# A nanobody against a (2Fe-2S) ferredoxin domain protein

The starting design is a 126-residue nanobody that lays all three of its binding loops against a (2Fe-2S) ferredoxin domain-containing protein from Alphaproteobacteria. Every structure and outcome here is a model prediction, and experiments might show something different.

Target sequence: MKRVRSNWQGAVLVCGKCQKKLKGGFGPKRKNSLTKELRAHCGLAKGRKGRLGIVEVKCLDICPKKAVVALNTNHSGVWQIIEPGSDMEHVTAALGIDCQAEPGS

Starting nanobody: EVQLVESGGGLVQPGGSLRLSCAASGRTDDLIYMAWFRQAPGQEREFVAGIYLFVGRALYADSVRGRFTNSRDNSKNTLYLQMNSLRAEDTAVYYCAAGEGIIGNIKSIQDRFDYWGQGTLVTVSS

Backbone model:
């Protein structure tokens, strides 16, 4: 079988069911999904050429009311239950996302 | 299971310096954050300084900003608090805390920290 290269150094898995139930909750005026706000905050490109994937999964079987479950595959032993209105500086730090990493540094 | 052991407390004159250490042992790989809290007699514990371990981002209470600095060794198992320009109001028992779960804001309530040390006394007096 053929292969496709990617630049991903890992992925953040975000519970799609949690986001659907919450209907936003993040960013200015709490209008954005967690996925959208993470991409915007860290300037992450979509697709395989970005340095980190953000992947919505259907359900992670942790079903908090009014919160979103997410994990970073590089720190997959600890999953985060992220409340609406959380500051993205804290969320990215807890998930282990370095928004300022330079390629090749 | 994580154990935290603080050291480095003692008696120091105003304007002096101390460095506190917090050694973490046990299952430390999944720790997300560590922090220092302090408690003076008759007061509630208050946040002093913290660090998100995965990215190395440090945070400080306004009362200590510019005087205290968090750092850690390369193993990431020991958190240091360098305390400079100490004042009498810095007198307290200093506690190390660490956590694996969501915190929202590391400066928030201490109930979100899973592990606590026994504390080390810092006395700033003439």
């Amino acid at each position: 079988m053929k292969r496709v290269r990617s630049n991903w150094q890992g992925a953040v898995l975000v519970c799609g069911k949690c986001q659907k139930k919450l209907k936003g909750g993040f960013g200015p005026k709490r209008k954005n999904s967690l996925t959208k706000e993470l991409r915007a905050h860290c300037g992450l490109a979509k697709g395989r050429k970005g340095r980190l994937g953000i992947v919505e999964v259907k359900c992670l079987d942790i079903c908090p009311k009014k919160a979103v479950v997410a994990l970073n595959t590089n720190h997959s032993g600890v999953w985060q239950i992220i409340e609406p209105g959380s500051d993205m500086e804290h969320v990215t730090a807890a998930l282990g996302i370095d928004c300022q990493a330079e390629p090749g540094s | 299971e994580v154990q935290l052991v603080e050291s480095g407390g003692g008696l120091v004159q105003p304007g002096g310096s101390l460095r506190l250490s917090c050694a973490a042992s046990g299952r430390t790989d999944d720790l997300i954050y560590m922090a220092w809290f302090r408690q003076a007699p008759g007061q509630e514990r208050e946040f002093v300084a913290g660090i998100y371990l995965f990215v190395g981002r440090a945070l400080y209470a306004d009362s200590v900003r510019g005087r205290f600095t968090n750092s850690r060794d390369n193993s990431k198992n020991t958190l240091y608090l360098q305390m400079n320009s100490l004042r009498a109001e810095d007198t307290a028992v200093y506690y190390c805390a660490a956590g694996e779960g969501i915190i929202g804001n590391i400066k928030s309530i201490q109930d979100r920290f899973d592990y606590w040390g026994q504390g080390t006394l810092v006395t700033v007096s003439s």

Numbering runs sequentially along each chain, not by an antibody scheme. In CDR1, Ile32 rests on Ala94 of a target helix. In CDR2, Tyr52 hydrogen-bonds to the target's His90 and lies along that helix, Phe54 and Val55 cover the target's His75, Ala93 and Gly96 between them, and Arg57 pairs with target Glu89. In CDR3, Ile102 meets a target strand at Ile81 and Ile82, while Arg112 forms a salt bridge with target Glu83.

Each variant is compared with the parent, the best design up to that point.

## Around the target's strand and helix

Is phenylalanine in place of Asp30, in CDR1, harmful or helpful to the complex? Helpful, the model predicts, and this variant becomes the parent. Aspartate only grazes target Val78, and the ring only grazes Gly77 and Val78, so direct contact explains little. Shedding a charge beside a nonpolar residue may help, as may the binder's Arg57 newly reaching target Thr92 and Ala93.

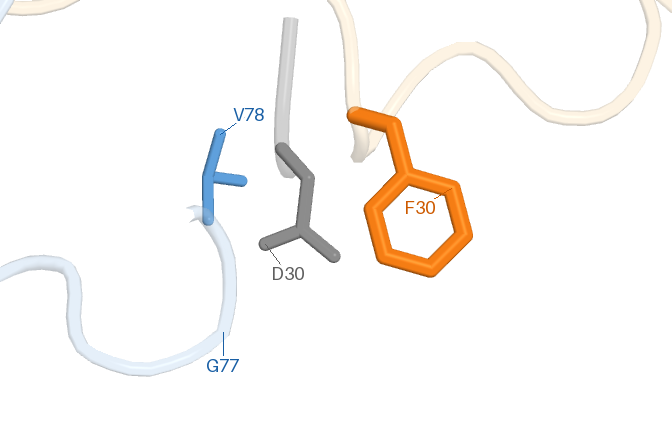
Phenylalanine in place of Asp30 near target Gly77 and Val78, with the old side chain gray, the new one orange and target residues blue. The close-ups each come from a single predicted structure, whose polar contacts are dashed; the description keeps to bonds found in a majority of the models.

For binding, is leucine in place of Ile102, in CDR3, an upgrade or a downgrade? Neither; it is a predicted sideways move, and the parent stays. Isoleucine touches target Gln80, Ile81, Ile82, Val91 and Ala94, whereas leucine holds only Ile82. The contacts do not explain this tolerance, though keeping a similarly sized hydrocarbon may be enough.

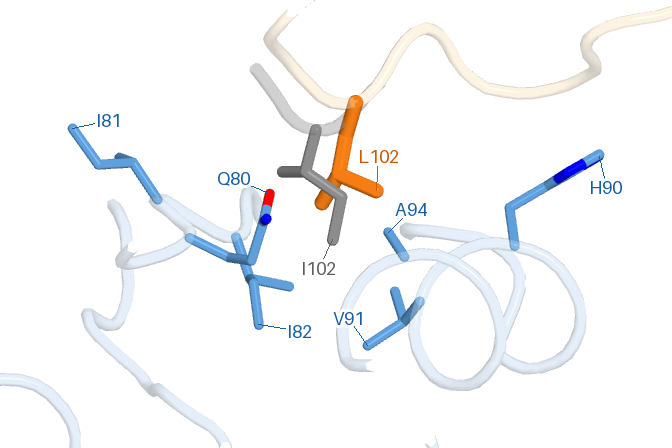
Leucine in place of Ile102, with target Gln80, Ile81, Ile82, His90, Val91 and Ala94.

Is isoleucine in place of Phe30 worth pursuing? No, it is predicted to bind worse. It sits more firmly on target Val78 than the ring does, but the binder's Arg57 loses target Thr92 and Ala93, and Arg112 loses its salt bridge to target Glu83. Position 30 may matter more for how the whole nanobody sits than for what it touches.

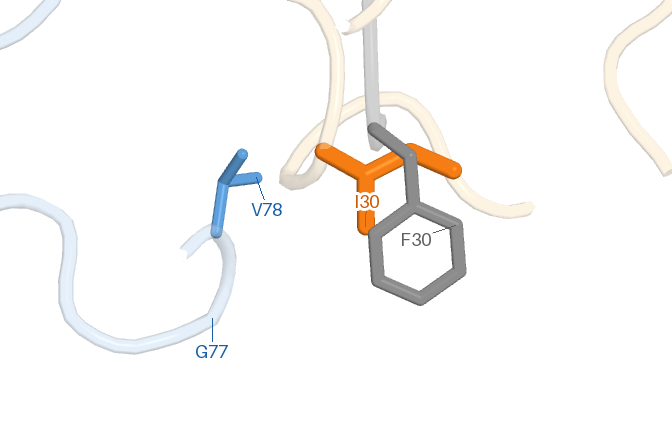
Isoleucine in place of Phe30, beside target Gly77 and Val78.

Does threonine in place of Phe54, in CDR2, harm or help? It harms the modelled complex. Phenylalanine covers target His75, Val78 and Gly96. Threonine adds a hydrogen bond to the backbone of target Ala93 but no longer reaches Val78, which suggests that the new bond is poor payment for lost nonpolar cover.

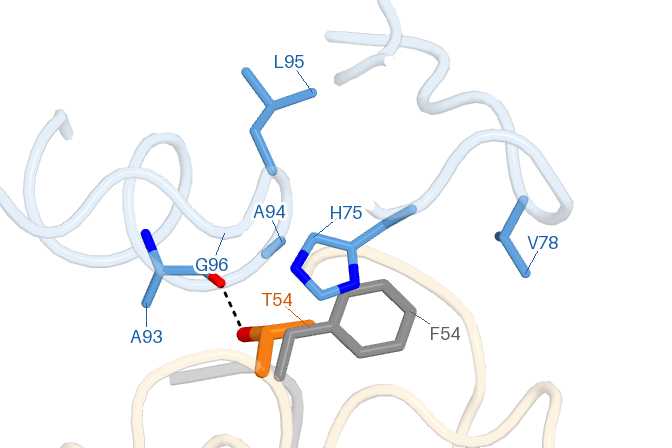
Threonine in place of Phe54, with target His75, Val78 and Ala93 through Gly96.

## CDR3 along the target's loop, and its neighbors

Is lysine in place of Ile103, in CDR3, an upgrade or a downgrade? A predicted upgrade, and it joins Phe30 in the parent. Isoleucine merely brushes target His90, while lysine hydrogen-bonds through its backbone to target Ser86. The binder's Ile102 and Gly104 gain backbone bonds to target Glu83, and Tyr33 settles on target His90. Lysine makes no salt bridge, so the benefit probably comes from a better-seated loop.

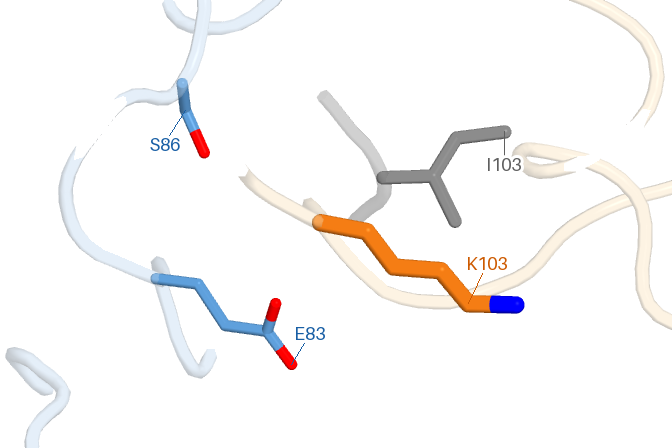
Lysine in place of Ile103, near target Glu83 and Ser86.

Are methionine in place of Ile32 and threonine in place of Gly104 worth pursuing together? No, predicted binding is far worse. Methionine keeps isoleucine's contacts with target Gln80 and Ala94. Threonine bonds to target Glu83 and touches Ser86, but glycine's backbone bonds to both are gone. So are the bonds from binder Ile102, Lys103 and Asn105 to target Glu83, Ser86 and Arg30, respectively. That casts suspicion on threonine, though the pair cannot be separated.

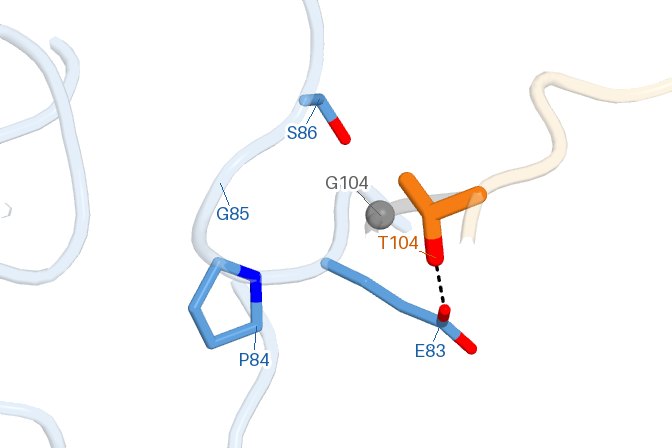
Threonine in place of Gly104, with target Glu83 through Ser86.

Are histidine in place of Tyr33, in CDR1, and phenylalanine in place of Gly104 harmful or helpful? Together they are predicted to be harmful. Histidine scarcely reaches target His90, on which tyrosine rests. Phenylalanine lies over target Glu83, Pro84 and Gly85, but the same CDR3 hydrogen bonds disappear, despite a new salt bridge from binder Arg112 to target Asp87. Either substitution could contribute.

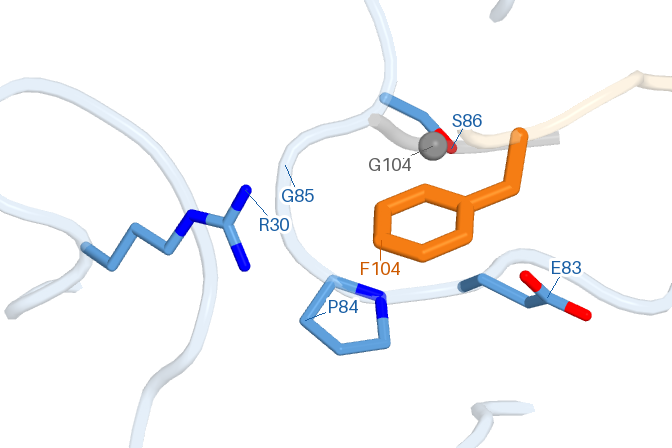
Phenylalanine in place of Gly104, with target Arg30 and Glu83 through Ser86.

Is threonine in place of Ile102 an upgrade or a downgrade? A large downgrade in the model. Threonine bonds to the backbone of target Ile81 and touches His90 and Val91, but gives up Gln80, Ile82, Ala94 and the backbone bond to Glu83. Since leucine is tolerated in an earlier parent, this largely nonpolar site seems to need hydrocarbon bulk more than a hydroxyl.

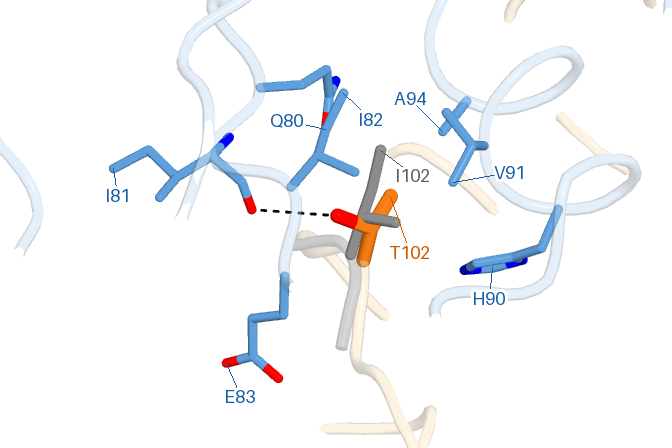
Threonine in place of Ile102, with target Gln80 through Glu83, His90, Val91 and Ala94.

Is arginine in place of Gly104 worth pursuing? No, it is expected to bind worse. Arginine touches target Glu83 and Gly85 and bonds to the Pro84 backbone, but brings its positive charge close to target Arg30. Glycine's backbone bonds vanish, along with bonds from binder Ile102, Lys103 and Asn105. Repulsion may add to the cost, but the recurring losses suggest that having a side chain here disturbs the loop.

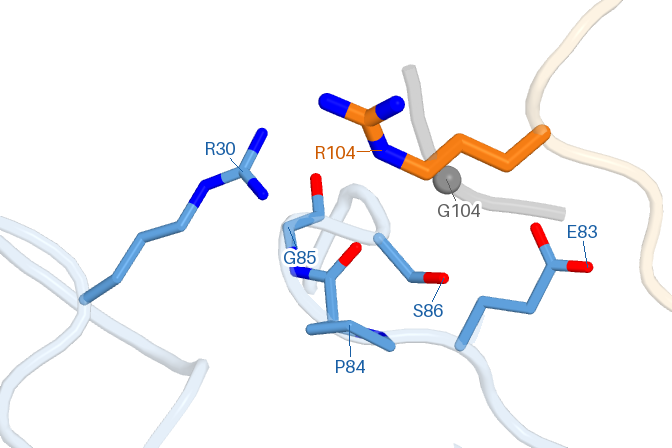
Arginine in place of Gly104, with target Arg30 and Glu83 through Ser86.

## The patch near target Val78, and the flanking loops

Is histidine in place of Phe54 harmful or helpful? Very harmful, by prediction. The smaller, more polar ring leaves target His75 and Val78 for Ala94, and binder Gly104 loses its bond to target Ser86. As with threonine, a polar side chain appears ill suited to this patch.

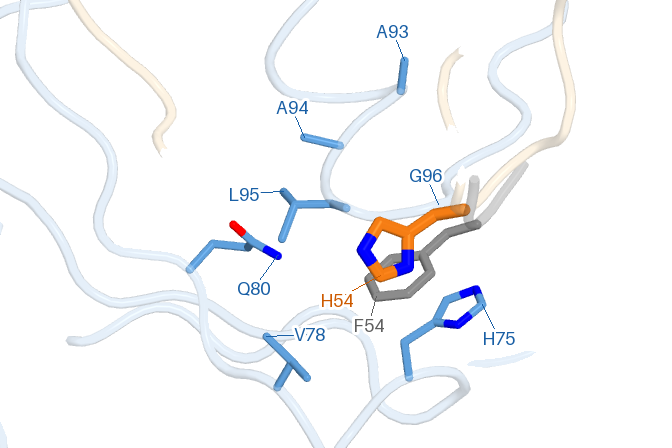
Histidine in place of Phe54, with target His75, Val78, Gln80 and Ala93 through Gly96.

Are asparagine in place of Ile32 and leucine in place of Phe54 an upgrade or a downgrade? A predicted upgrade, and both enter the parent. Asparagine trades isoleucine's packing on target Gln80 and Ala94 for a hydrogen bond to Gln80. Leucine keeps target His75 and Val78 and adds Leu95. Binder Ile102 and Asn105 gain backbone bonds to target Ser86 and Gly85, although Arg57 loses its salt bridge and Phe30 slips off target Val78. Both substitutions make chemical sense, but neither can claim the gain alone.

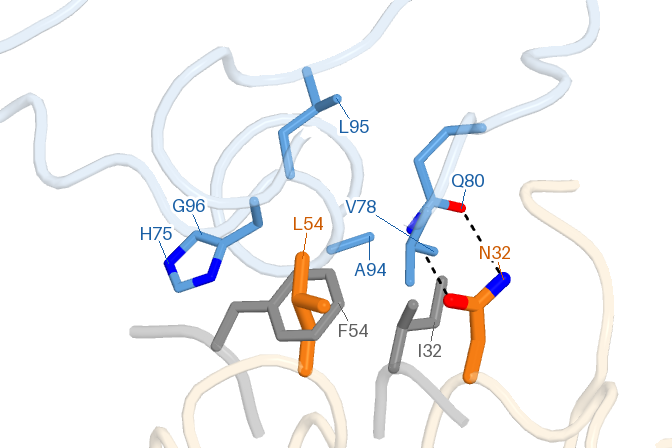
Leucine in place of Phe54 and asparagine in place of Ile32, with target His75, Val78, Gln80 and Ala94 through Gly96.

Is asparagine in place of Gly104 worth pursuing? No, computed binding is worse. It keeps glycine's backbone bond to target Glu83 and adds bonds to Ser86 and Pro84. Next door, however, binder Asn105 loses its bonds to target Arg30 and Gly85. Even a side chain that finds partners here seems to dislodge its neighbor.

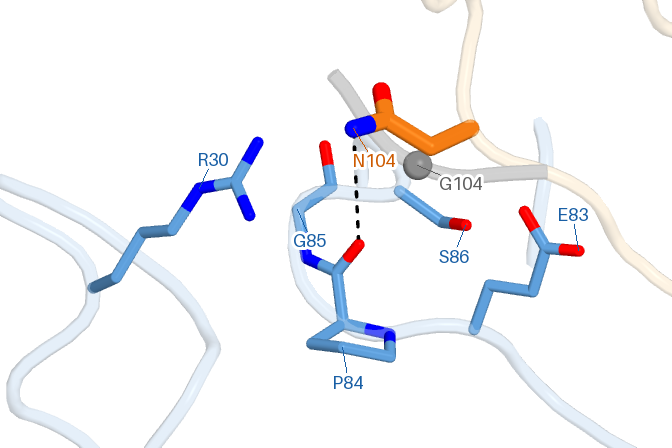
Asparagine in place of Gly104, with target Arg30 and Glu83 through Ser86.

Does threonine in place of Val55, in CDR2, harm or help? Neither; the prediction is roughly neutral, and valine stays. Valine rests on target His75 and Gly96, while the similarly shaped threonine only skims these and Ala93. Binder Ile102 gains a backbone bond to target Ile81, which may compensate, or position 55 may simply bear little load.

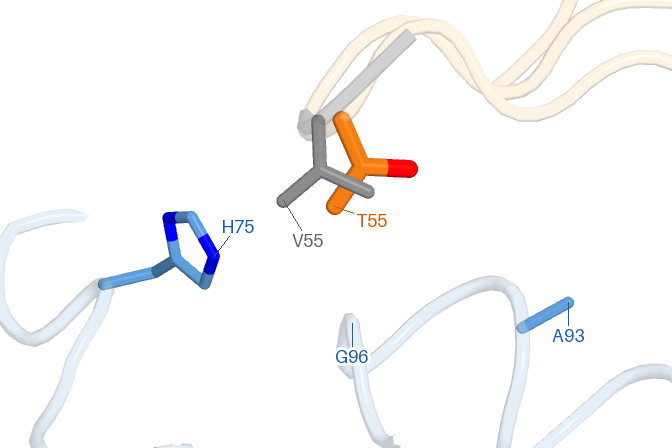
Threonine in place of Val55, near target His75, Ala93 and Gly96.

## CDR3 and the residues around target His90

Are glycine in place of Asn105 and tyrosine in place of Lys107, both in CDR3, an upgrade or a downgrade? A steep predicted downgrade. Asparagine bonds to target Arg30 and the Gly85 backbone, whereas glycine hardly touches that loop or Arg30. Neither residue at 107 holds a lasting target contact, so losing asparagine is the likelier cause, though an indirect effect of tyrosine remains possible.

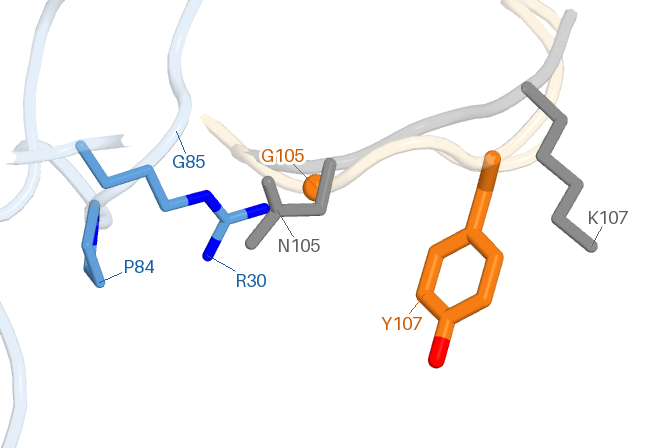
Glycine in place of Asn105 and tyrosine in place of Lys107, with target Arg30, Pro84 and Gly85.

Is arginine in place of Tyr33 worth pursuing? No, it binds worse in the model. Both side chains lie against target His90, and binder Ile102 even gains contacts, so the contacts leave this result unexplained. A flat, uncharged ring may be a better partner for histidine than a flexible, charged chain.

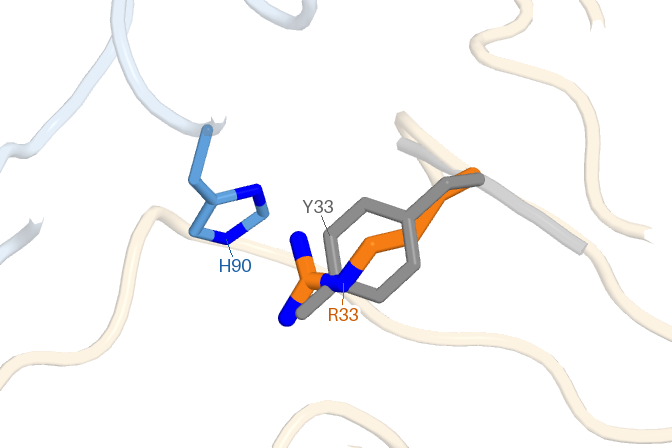
Arginine in place of Tyr33, beside target His90.

Are phenylalanine in place of Ile102 and tyrosine in place of Asn105 harmful or helpful? The pair is predicted to be very harmful. Phenylalanine keeps isoleucine's packing partners and adds target His90, but loses the backbone bonds to Glu83 and Ser86. Tyrosine leans on target Arg30, Pro84 and Gly85 without asparagine's hydrogen bonds, and binder Lys103 lets go of target Ser86. Extra bulk, from either ring or both, seems to unseat the loop.

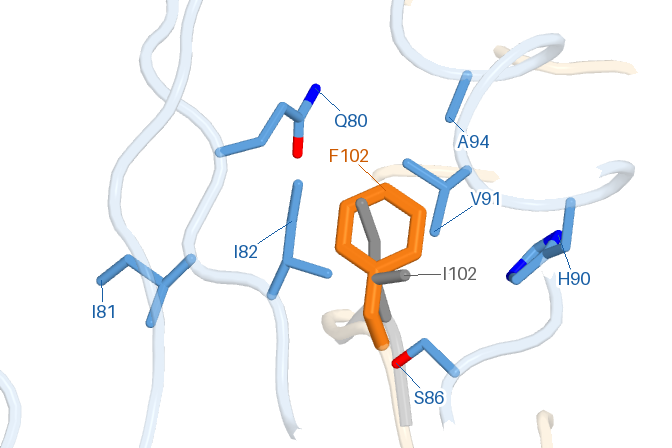
Phenylalanine in place of Ile102, with target Gln80, Ile81, Ile82, Ser86, His90, Val91 and Ala94.

Is proline in place of Tyr33 an upgrade or a downgrade? A major downgrade, the model says. Proline still touches target His90, and binder Arg57 regains its salt bridge, but Asn32, Tyr52 and Leu54 lose target Gln80, Ala94 and Val78, respectively. Besides removing the aromatic ring, proline constrains the backbone, which may shift these nearby residues.

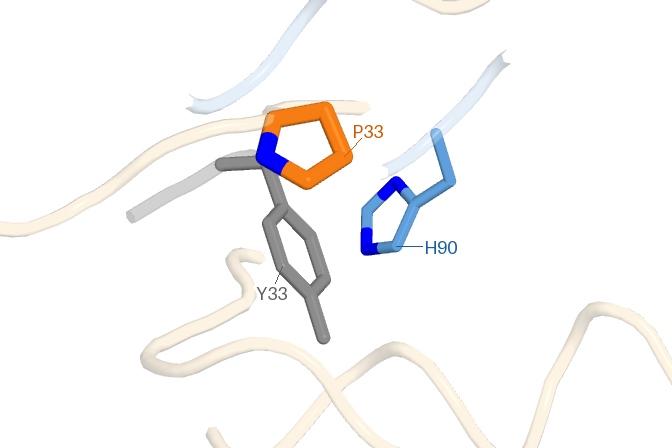
Proline in place of Tyr33, beside target His90.

Is leucine in place of Gly104 worth pursuing? No, it is predicted to bind far worse. Glycine bonds through its backbone to target Glu83, but with leucine the model finds no reliable way to seat the nanobody, so there are no new contacts to interpret. The result fits a position that needs glycine's small size or flexibility.

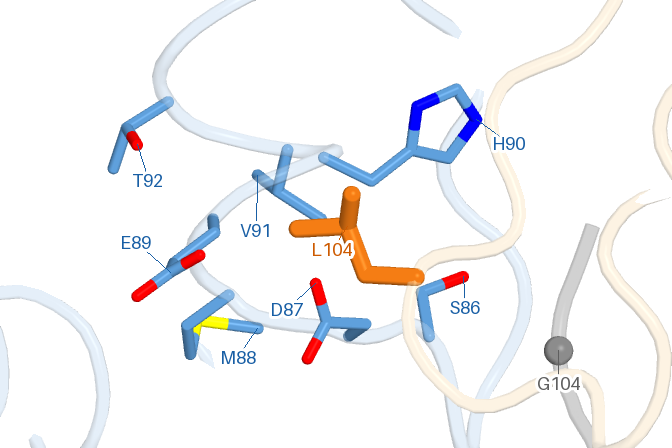
Leucine in place of Gly104, with the variant laid onto the parent's pose and target Ser86 through Thr92 drawn.

Are methionine in place of Tyr33 and phenylalanine in place of Tyr52 harmful or helpful? Harmful, as modelled. Methionine lacks tyrosine's steady contact with target His90. In CDR2, phenylalanine still touches target His90 and Ala93, but loses Ala94 and, having no hydroxyl, the hydrogen bond to His90. Binder Asn32 switches its bond from target Gln80 to His90. Both substitutions remove a contact with that histidine, and their shares of the cost are unknown.

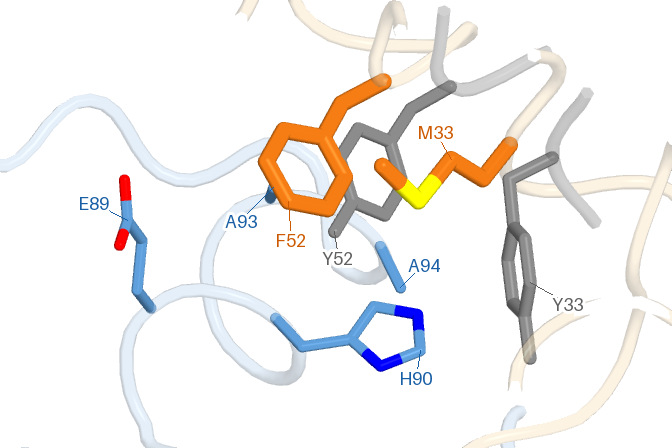
Phenylalanine in place of Tyr52 and methionine in place of Tyr33, with target Glu89, His90, Ala93 and Ala94.

## What this target wants

The best design overall carries Phe30, Asn32, Leu54 and Lys103. It is predicted to bind far better than the start, with a confidently modelled interface.

Final nanobody: EVQLVESGGGLVQPGGSLRLSCAASGRTDFLNYMAWFRQAPGQEREFVAGIYLLVGRALYADSVRGRFTNSRDNSKNTLYLQMNSLRAEDTAVYYCAAGEGIKGNIKSIQDRFDYWGQGTLVTVSS

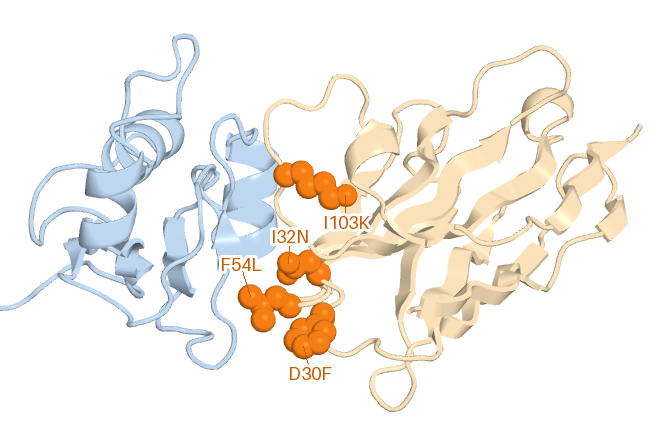
The final complex, with the target pale blue, the binder pale orange and side chains that differ from the start as orange spheres.

The predictions favor a CDR3 that lies close along the target's loop from Glu83 to Ser86, held largely by backbone hydrogen bonds. That calls for a medium-sized aliphatic residue at 102, against target Gln80, Ile82, Val91 and Ala94, followed by lysine at 103, glycine at 104 and an asparagine at 105 that reaches target Arg30.

Around target His90, they favor keeping the binder's Tyr33 and Tyr52, with Arg112 alongside pairing with target Asp87. Position 54 wants a sizable nonpolar side chain over target His75 and Val78; leucine serves well in combination with Asn32, which bonds to target Gln80. Phenylalanine is preferred at 30 despite making no steady contact in the final complex, and position 55 accepts valine or threonine.

The predictions argue against adding a side chain at 104, placing polar residues at 54 or 102, replacing Tyr33, and trading CDR3's hydrogen bonds for extra bulk.